# Nanobody mutations against Treponema HypA

The target was hydrogenase maturation factor HypA from an unclassified Treponema.

Target sequence: MHELPLVRNLLTLILDRAEEAEAEQVVAIELSVGELCDAQPDWIGRYFRLAAKGTIAEDAELRFSVSEARSACSACGREFRPSLGTRARIRCPFCGSDECGLSGGMDYRINSMEVR

Starting nanobody, numbered sequentially along the chain: QVQLQESGGGLVQAGGSLRLSCAASEHIFSFYAMGWFRQAPGKEREFVAAISWTGRRTYYADSVKGRFTISRDNAKRTQYLQMSSLKPEDTAVYYCAANNGVSARSIIRGGDYWGQGTQVTVSS

A model of the two together, with the target as the first chain:
């Protein structure tokens, strides 16, 4: 399944950071999920609970937030929020260039961990 | 059920070497700190060595530093204790231990899972 490798990587990162902190338990994890990311918070939560069973992260509270999609213009260097839901090429709202690409909102990341 | 199984014990001459292995029956142990303890007749069980879940950090009792090396191979679900320059006072039953902590420090205080032990006898 698409979410299983993601969740395994997430668990590995969490436990690696917990080792560095010499933590005895992971209490909570704040996750940012890009709005363009395929993985859904509900699925991440379900697979994480299964994968973390028996580890110090098994009872951790997952807190999700959404990371907005962003684009950057190669011509002027400005960042902006792209229009989603159209197949039209992204144009910079500042200079009109069509030399724009996505610069954020495509992945997930751990914003913080609470440990004890 | 046996979740941790030691092997590799035996009789060895002083100054010799021996490698102990501890096989874990479940993949979950690859996320656990692991270690070795030993118990000589009439003595309390004592800490020997510990290793973090990744293997990046290790700790040793002072009595074995420089002579023993702990390692692990999570793909094989096995940890190892390489013992060198063995002395008669190393004679003991050696136990593999694990707990759900990730840090070797959690094992120094004791394990939640224990093997049945393997005898190491060092003759003078």
């Amino acid at each position: 399944m698409h979410e299983l490798p993601l969740v395994r990587n997430l668990l590995t990162l969490i436990l690696d950071r917990a080792e560095e902190a010499e933590a005895e338990q992971v209490v909570a994890i704040e996750l940012s999920v890009g709005e363009l990311c395929d993985a859904q918070p509900d699925w991440i939560g379900r697979y994480f609970r299964l994968a973390a069973k028996g580890t110090i992260a098994e009872d951790a509270e997952l807190r999700f937030s959404v990371s907005e999609a962003r684009s950057a213009c190669s011509a002027c260097g400005r960042e902006f929020r792209p229009s989603l839901g159209t197949r039209a090429r992204i144009r910079c709202p500042f200079c009109g260039s069509d030399e724009c690409g996505l610069s954020g909102g495509m992945d997930y990341r751990i914003n913080s961990m609470e440990v004890r | 059920q046996v979740q941790l199984q030691e092997s590799g014990g035996g009789l060895v001459q002083a100054g010799g070497s021996l490698r102990l292995s501890c096989a874990a029956s479940e993949h979950i142990f690859s996320f656990y700190a692991m270690g070795w303890f030993r118990q000589a007749p009439g003595k309390e069980r004592e800490f020997v060595a510990a290793i973090s879940w990744t293997g990046r950090r290790t700790y040793y009792a002072d009595s074995v530093k420089g002579r023993f090396t702990i390692s692990r191979d999570n793909a094989k679900r096995t940890q190892y204790l390489q013992m060198s320059s063995l002395k008669p006072e190393d004679t003991a039953v050696y136990y593999c231990a694990a707990n759900n902590g990730v840090s070797a420090r959690s094992i120094i205080r004791g394990g939640d899972y224990w093997g049945q032990g393997t005898q190491v006898t060092v003759s003078s």

All structures and binding outcomes here came from computational predictions of the interface, not from measurements.

## 1. Phe31→Tyr and Asn100→Lys

The candidate combining Phe31→Tyr in CDR1 with Asn100→Lys in CDR3 outperformed the starting design in silico and became the best design so far. Tyr31 covered the same target residues as phenylalanine: Leu11, Leu15 and Thr55. Asn100 had only grazed the target loop of Gly54, Thr55 and Ile56, whereas the longer lysine lay along it and formed a salt bridge with Glu58. The binder's Ile28 also gained contact with target Gly54. Lysine's reach and charge plausibly helped, although the mutations were not tested separately.

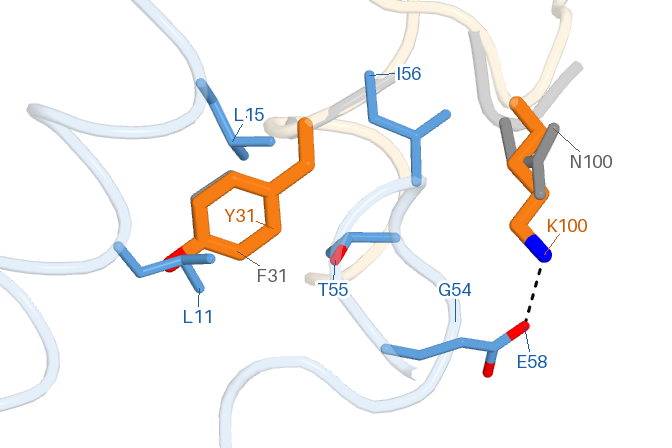
Phe31→Tyr and Asn100→Lys near target Leu11, Leu15, Thr55 and Glu58, with old side chains gray, new ones orange and target residues blue. Here and below, any dashes link polar atoms that lie close in one sampled model; some don't hold up in repeat predictions, and the text doesn't count them.

## 2. Lys100→Pro and Arg109→Tyr

With Lys100→Pro and Arg109→Tyr, both in CDR3, the candidate underperformed the best design so far in silico. Proline, short and uncharged, lost the salt bridge to target Glu58 and only brushed the adjoining loop. Tyr109 made no stable contact where arginine had just reached target Glu24, and the binder's Ile28 lost its contact. Either mutation could have contributed, and neither was kept.

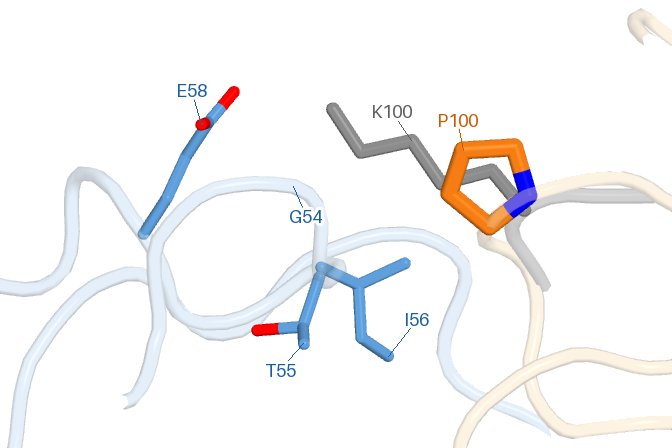
Lys100→Pro beside target Gly54, Thr55, Ile56 and Glu58.

## 3. Lys100→Leu

Lys100→Leu alone underperformed by a wide margin in silico and was discarded. The complex could not be modelled reliably, so leucine's contacts were unknown. A branched hydrocarbon cannot pair with target Glu58, which suggested that lysine supplied more than nonpolar bulk.

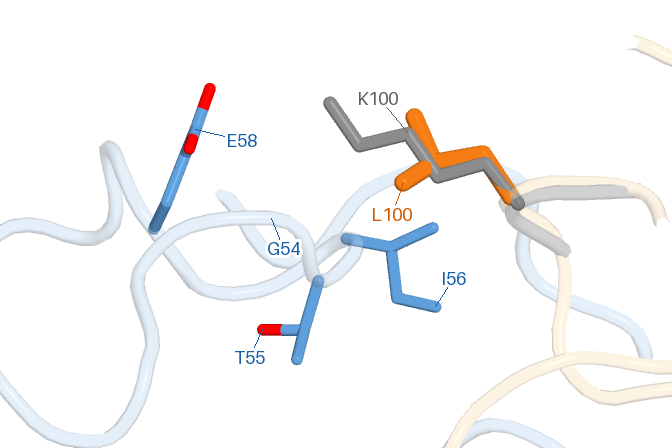
Lys100→Leu with target Gly54, Thr55, Ile56 and Glu58.

## 4. Thr54→Arg

In CDR2, Thr54→Arg outperformed the best design so far in silico and was carried forward. Threonine had made only marginal contact with target Glu19. Arginine instead rested against Thr12 and formed a salt bridge with Asp16, one turn apart on the same target helix. A long, positive side chain appeared well suited to this acidic surface.

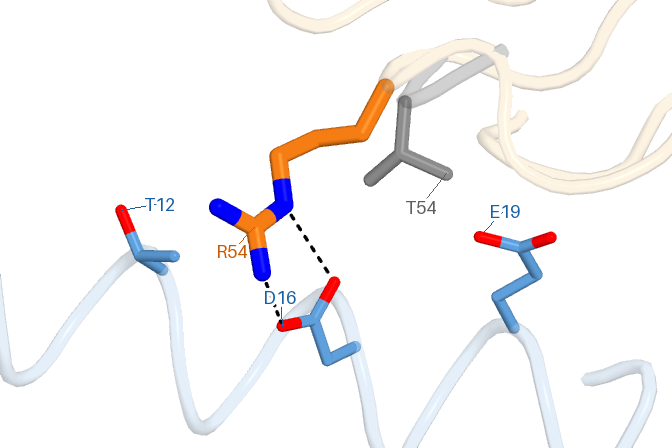
Thr54→Arg beside target Thr12, Asp16 and Glu19.

## 5. Tyr32→Ala and Gly101→Arg

Pairing Tyr32→Ala in CDR1 with Gly101→Arg in CDR3 gave a candidate that severely underperformed in silico and was dropped. Tyr32 had packed against target Gly54 and hydrogen-bonded to its backbone, and alanine did neither. Gly101 had lightly touched target Ile56, while arginine formed a salt bridge with Glu24. However, the binder's Trp53 lost packing against target Asp16 and Glu19, and its Lys100 lost target Thr55. The new charge pair evidently did not offset these losses, which could not be assigned to one mutation.

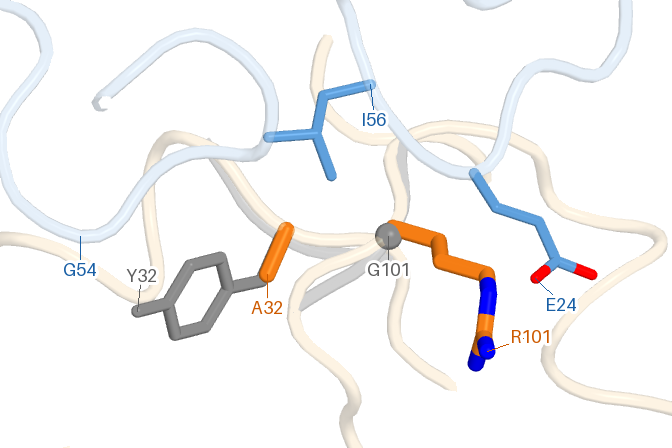
Tyr32→Ala and Gly101→Arg with target Glu24, Gly54 and Ile56.

## 6. Tyr31→Phe and Arg109→Trp

The reversion Tyr31→Phe, made together with Arg109→Trp, underperformed in silico, and both were set aside. Either ring at position 31 covered target Leu11, Leu15 and Thr55, although the binder's Tyr32 no longer packed on target Gly54. Arg109 had formed a salt bridge with target Glu24 in the best design so far, whereas tryptophan found no lasting partner. Losing that charge was a plausible cause, but an effect of the reversion remained possible.

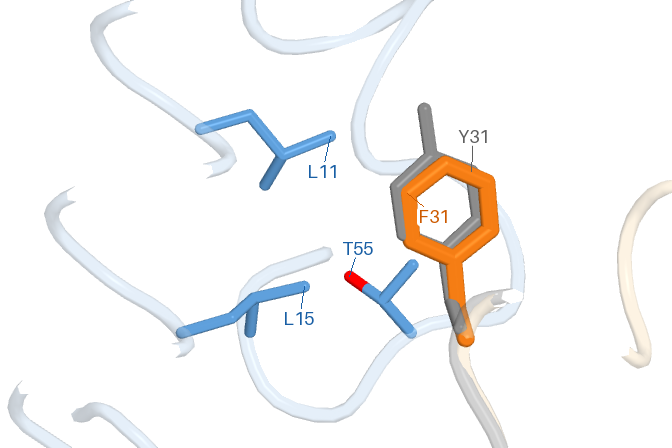
Tyr31→Phe against target Leu11, Leu15 and Thr55.

## 7. Val102→Glu

The CDR3 mutation Val102→Glu greatly underperformed in silico and was rejected. Valine had nestled between Leu15, Ala18 and Glu19 of the target helix and Ile56 of the target loop. Glutamate gave no dependable binding geometry. It would probably have forced a negative charge into a largely nonpolar site, next to an acidic residue.

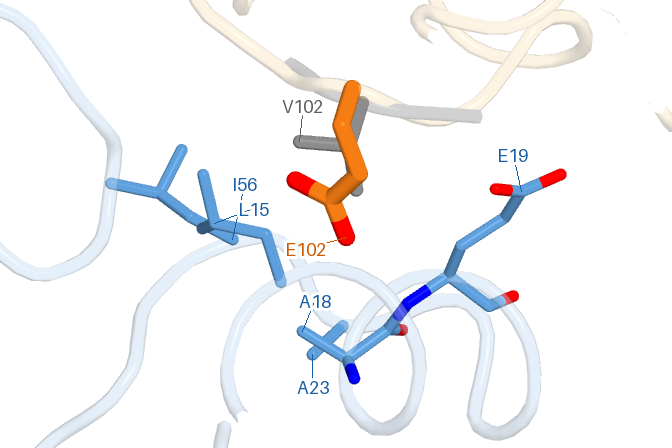
Val102→Glu among target Leu15, Ala18, Glu19 and Ile56.

## 8. Arg57→Ser

Arg57→Ser in CDR2 matched the best design so far in silico and was not adopted. Arginine had only skimmed target Glu19, while serine hydrogen-bonded to it. The added bond brought no evident benefit, and the positive charge seemed dispensable here.

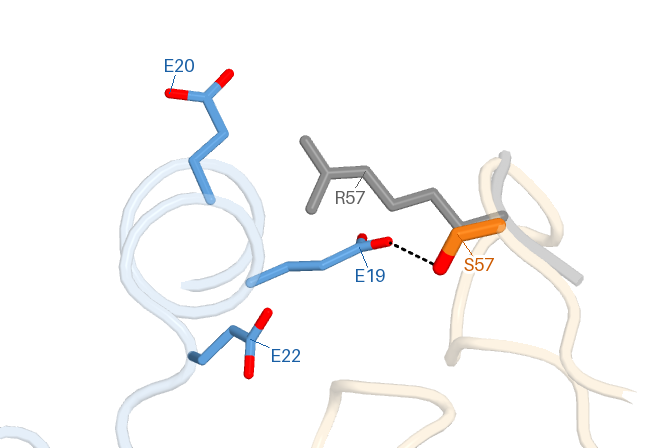
Arg57→Ser near target Glu19, Glu20 and Glu22.

## 9. Arg54→Val and Lys100→Arg

A candidate carrying Arg54→Val and Lys100→Arg underperformed in silico and went no further. Valine gave up the packing on target Thr12 and the salt bridge with Asp16, leaving a faint contact with Glu19. Arg100 retained a positive charge, yet missed target Glu58 and Thr55 and hardly reached Ile56. Side-chain shape may therefore have mattered at position 100, though the simultaneous loss at 54 obscured its share.

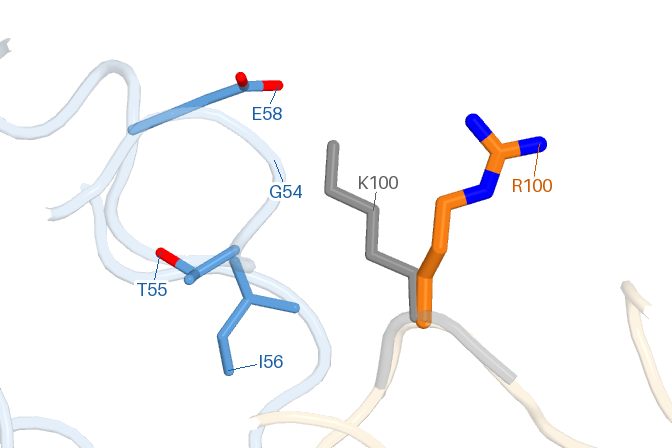
Lys100→Arg beside target Thr55, Ile56 and Glu58.

## 10. Arg57→Asn

In silico, Arg57→Asn performed about as well as the best design so far, which was retained. Like serine, asparagine turned arginine's glancing contact with target Glu19 into a hydrogen bond, again without apparent gain.

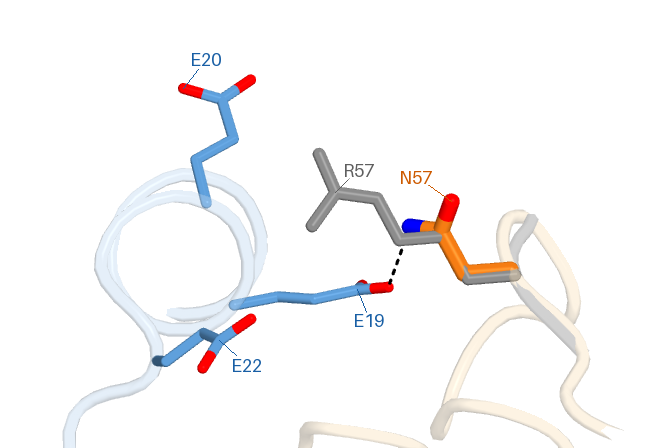
Arg57→Asn near target Glu19, Glu20 and Glu22.

## 11. Trp53→Tyr and Gly101→Trp

Together, Trp53→Tyr in CDR2 and Gly101→Trp underperformed heavily in silico, and neither was kept. Trp53 had spanned target Thr12, Leu15, Asp16 and Glu19 and hydrogen-bonded to Glu19. Tyrosine hydrogen-bonded to Asp16 and the helix backbone but packed only on Leu15 and Asp16. Trp101 leaned on target Glu24, while the binder's Lys100 lost its packing on target Thr55 and Ile56. As with Arg101, bulk in place of glycine may have displaced the neighboring lysine.

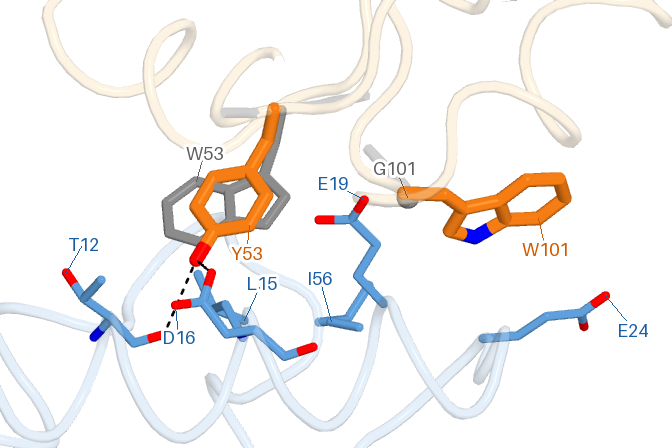
Trp53→Tyr and Gly101→Trp with target Thr12, Leu15, Asp16, Glu19 and Glu24.

## 12. Arg57→His

Arg57→His left performance in silico essentially unchanged, so arginine stayed. Histidine also hydrogen-bonded to target Glu19, which arginine had scarcely contacted. Position 57 thus appeared to tolerate polar side chains of quite different sizes.

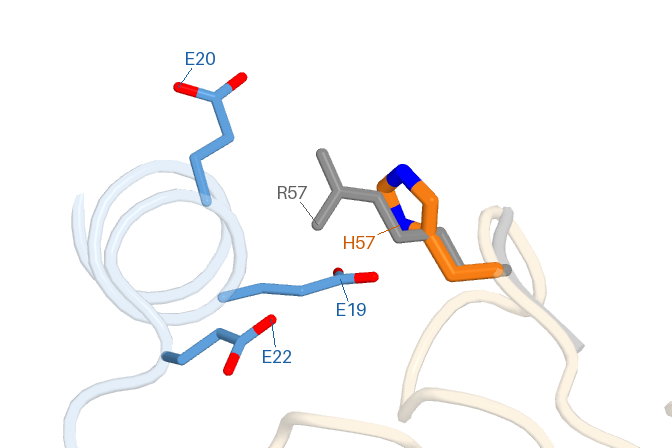
Arg57→His near target Glu19, Glu20 and Glu22.

## 13. Arg54→Thr and Val102→Thr

Reverting Arg54→Thr while introducing Val102→Thr produced a candidate that underperformed sharply in silico and was discarded. Thr54 hydrogen-bonded to target Glu19 but lost arginine's contacts with Thr12 and Asp16, undoing the mutation from candidate 4. Thr102 still packed on target Leu15 and Ile56, but no longer on Ala18 or Glu19. Exchanging a methyl for a hydroxyl in this nonpolar site may have added to the cost.

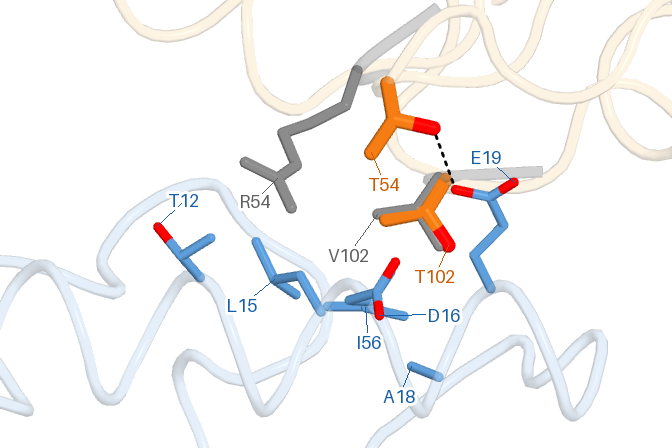
Arg54→Thr and Val102→Thr with target Thr12, Leu15, Asp16, Ala18, Glu19 and Ile56.

## 14. Ser52→Phe

Ser52→Phe in CDR2 drastically underperformed in silico and was not retained. Serine had sat against target Glu19 and hydrogen-bonded to it. No credible complex emerged with phenylalanine, possibly because its ring could not fit so close to the helix.

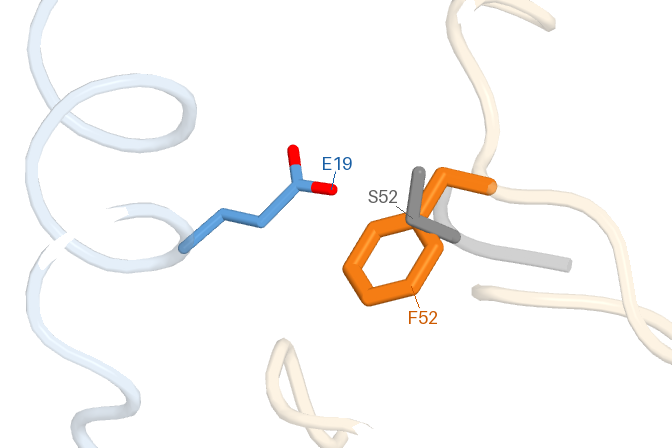
Ser52→Phe next to target Glu19.

## 15. Trp53→Tyr

On its own, Trp53→Tyr underperformed in silico, and tryptophan remained. Tyrosine hydrogen-bonded to target Asp16 and the helix backbone, but lost the packing on Thr12 and the hydrogen bond to Glu19. The binder's Arg54 and Arg56 gained contacts with target Glu19, and its Arg57 with Glu20. These additions apparently did not replace the broader tryptophan ring. The deficit was smaller than in candidate 11, implicating Trp101 in that larger drop.

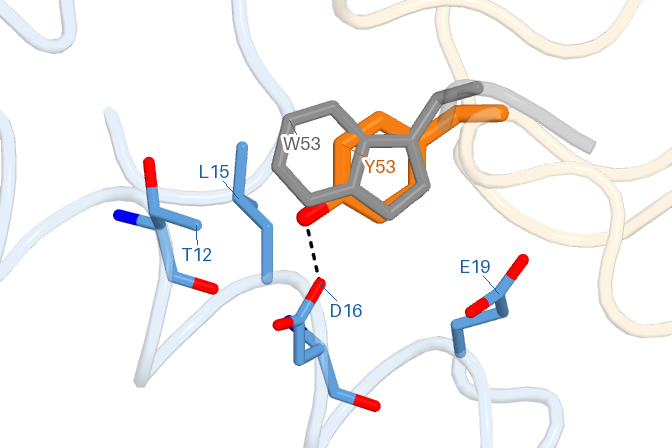
Trp53→Tyr against target Thr12, Leu15, Asp16 and Glu19.

## 16. Ser52→Ala

The Ser52→Ala candidate was on a par with the best design so far in silico and did not replace it. Alanine kept the packing against target Glu19 without serine's hydrogen bond. Taken with the phenylalanine result, this suggested that small size mattered more than the hydroxyl.

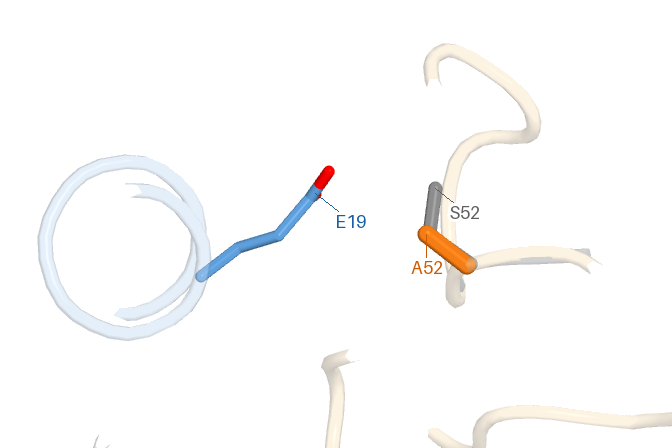
Ser52→Ala next to target Glu19.

## Final design and target preferences

Candidate 4 was the best overall, carrying Phe31→Tyr, Thr54→Arg and Asn100→Lys. It far outperformed the starting design in silico, and its predicted interface was moderately confident.

Final sequence: QVQLQESGGGLVQAGGSLRLSCAASEHIFSYYAMGWFRQAPGKEREFVAAISWRGRRTYYADSVKGRFTISRDNAKRTQYLQMSSLKPEDTAVYYCAANKGVSARSIIRGGDYWGQGTQVTVSS

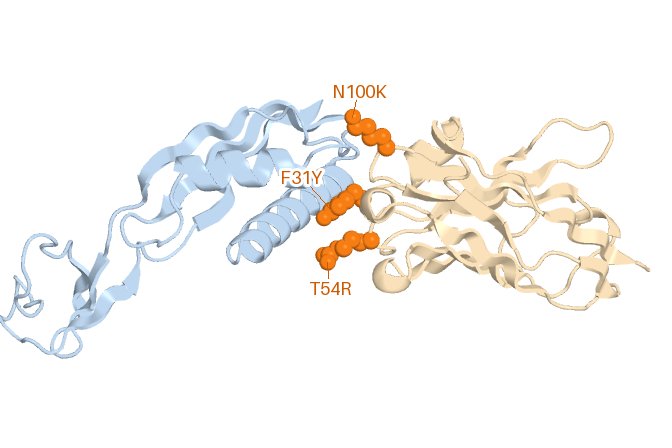
The final complex, with the target pale blue, the binder pale orange and side chains that differ from the start shown as orange spheres.

The predictions favored a nonpolar core around target Leu15, formed by the binder's Trp53, Val102 and an aromatic residue at 31. Against the neighboring target loop, they favored keeping Tyr32 and a glycine at 101, although both were changed only in paired mutations.

Around this core, the preferred binder residues were positive side chains able to reach acidic partners, notably Arg54 with target Asp16 and Lys100 with target Glu58. The binder's Arg56, Arg105 and Arg109 also paired with target Asp16, Glu22 and Glu24, respectively, though their contributions were not isolated. Binder position 52 accepted small residues, and 57 accepted varied polar ones.

The predictions argued against bulk at binder positions 52 and 101, a smaller ring at 53, replacement of Lys100, and negative charge, or probably even a hydroxyl, at 102. Extra hydrogen bonds or salt bridges were not enough when packing was lost.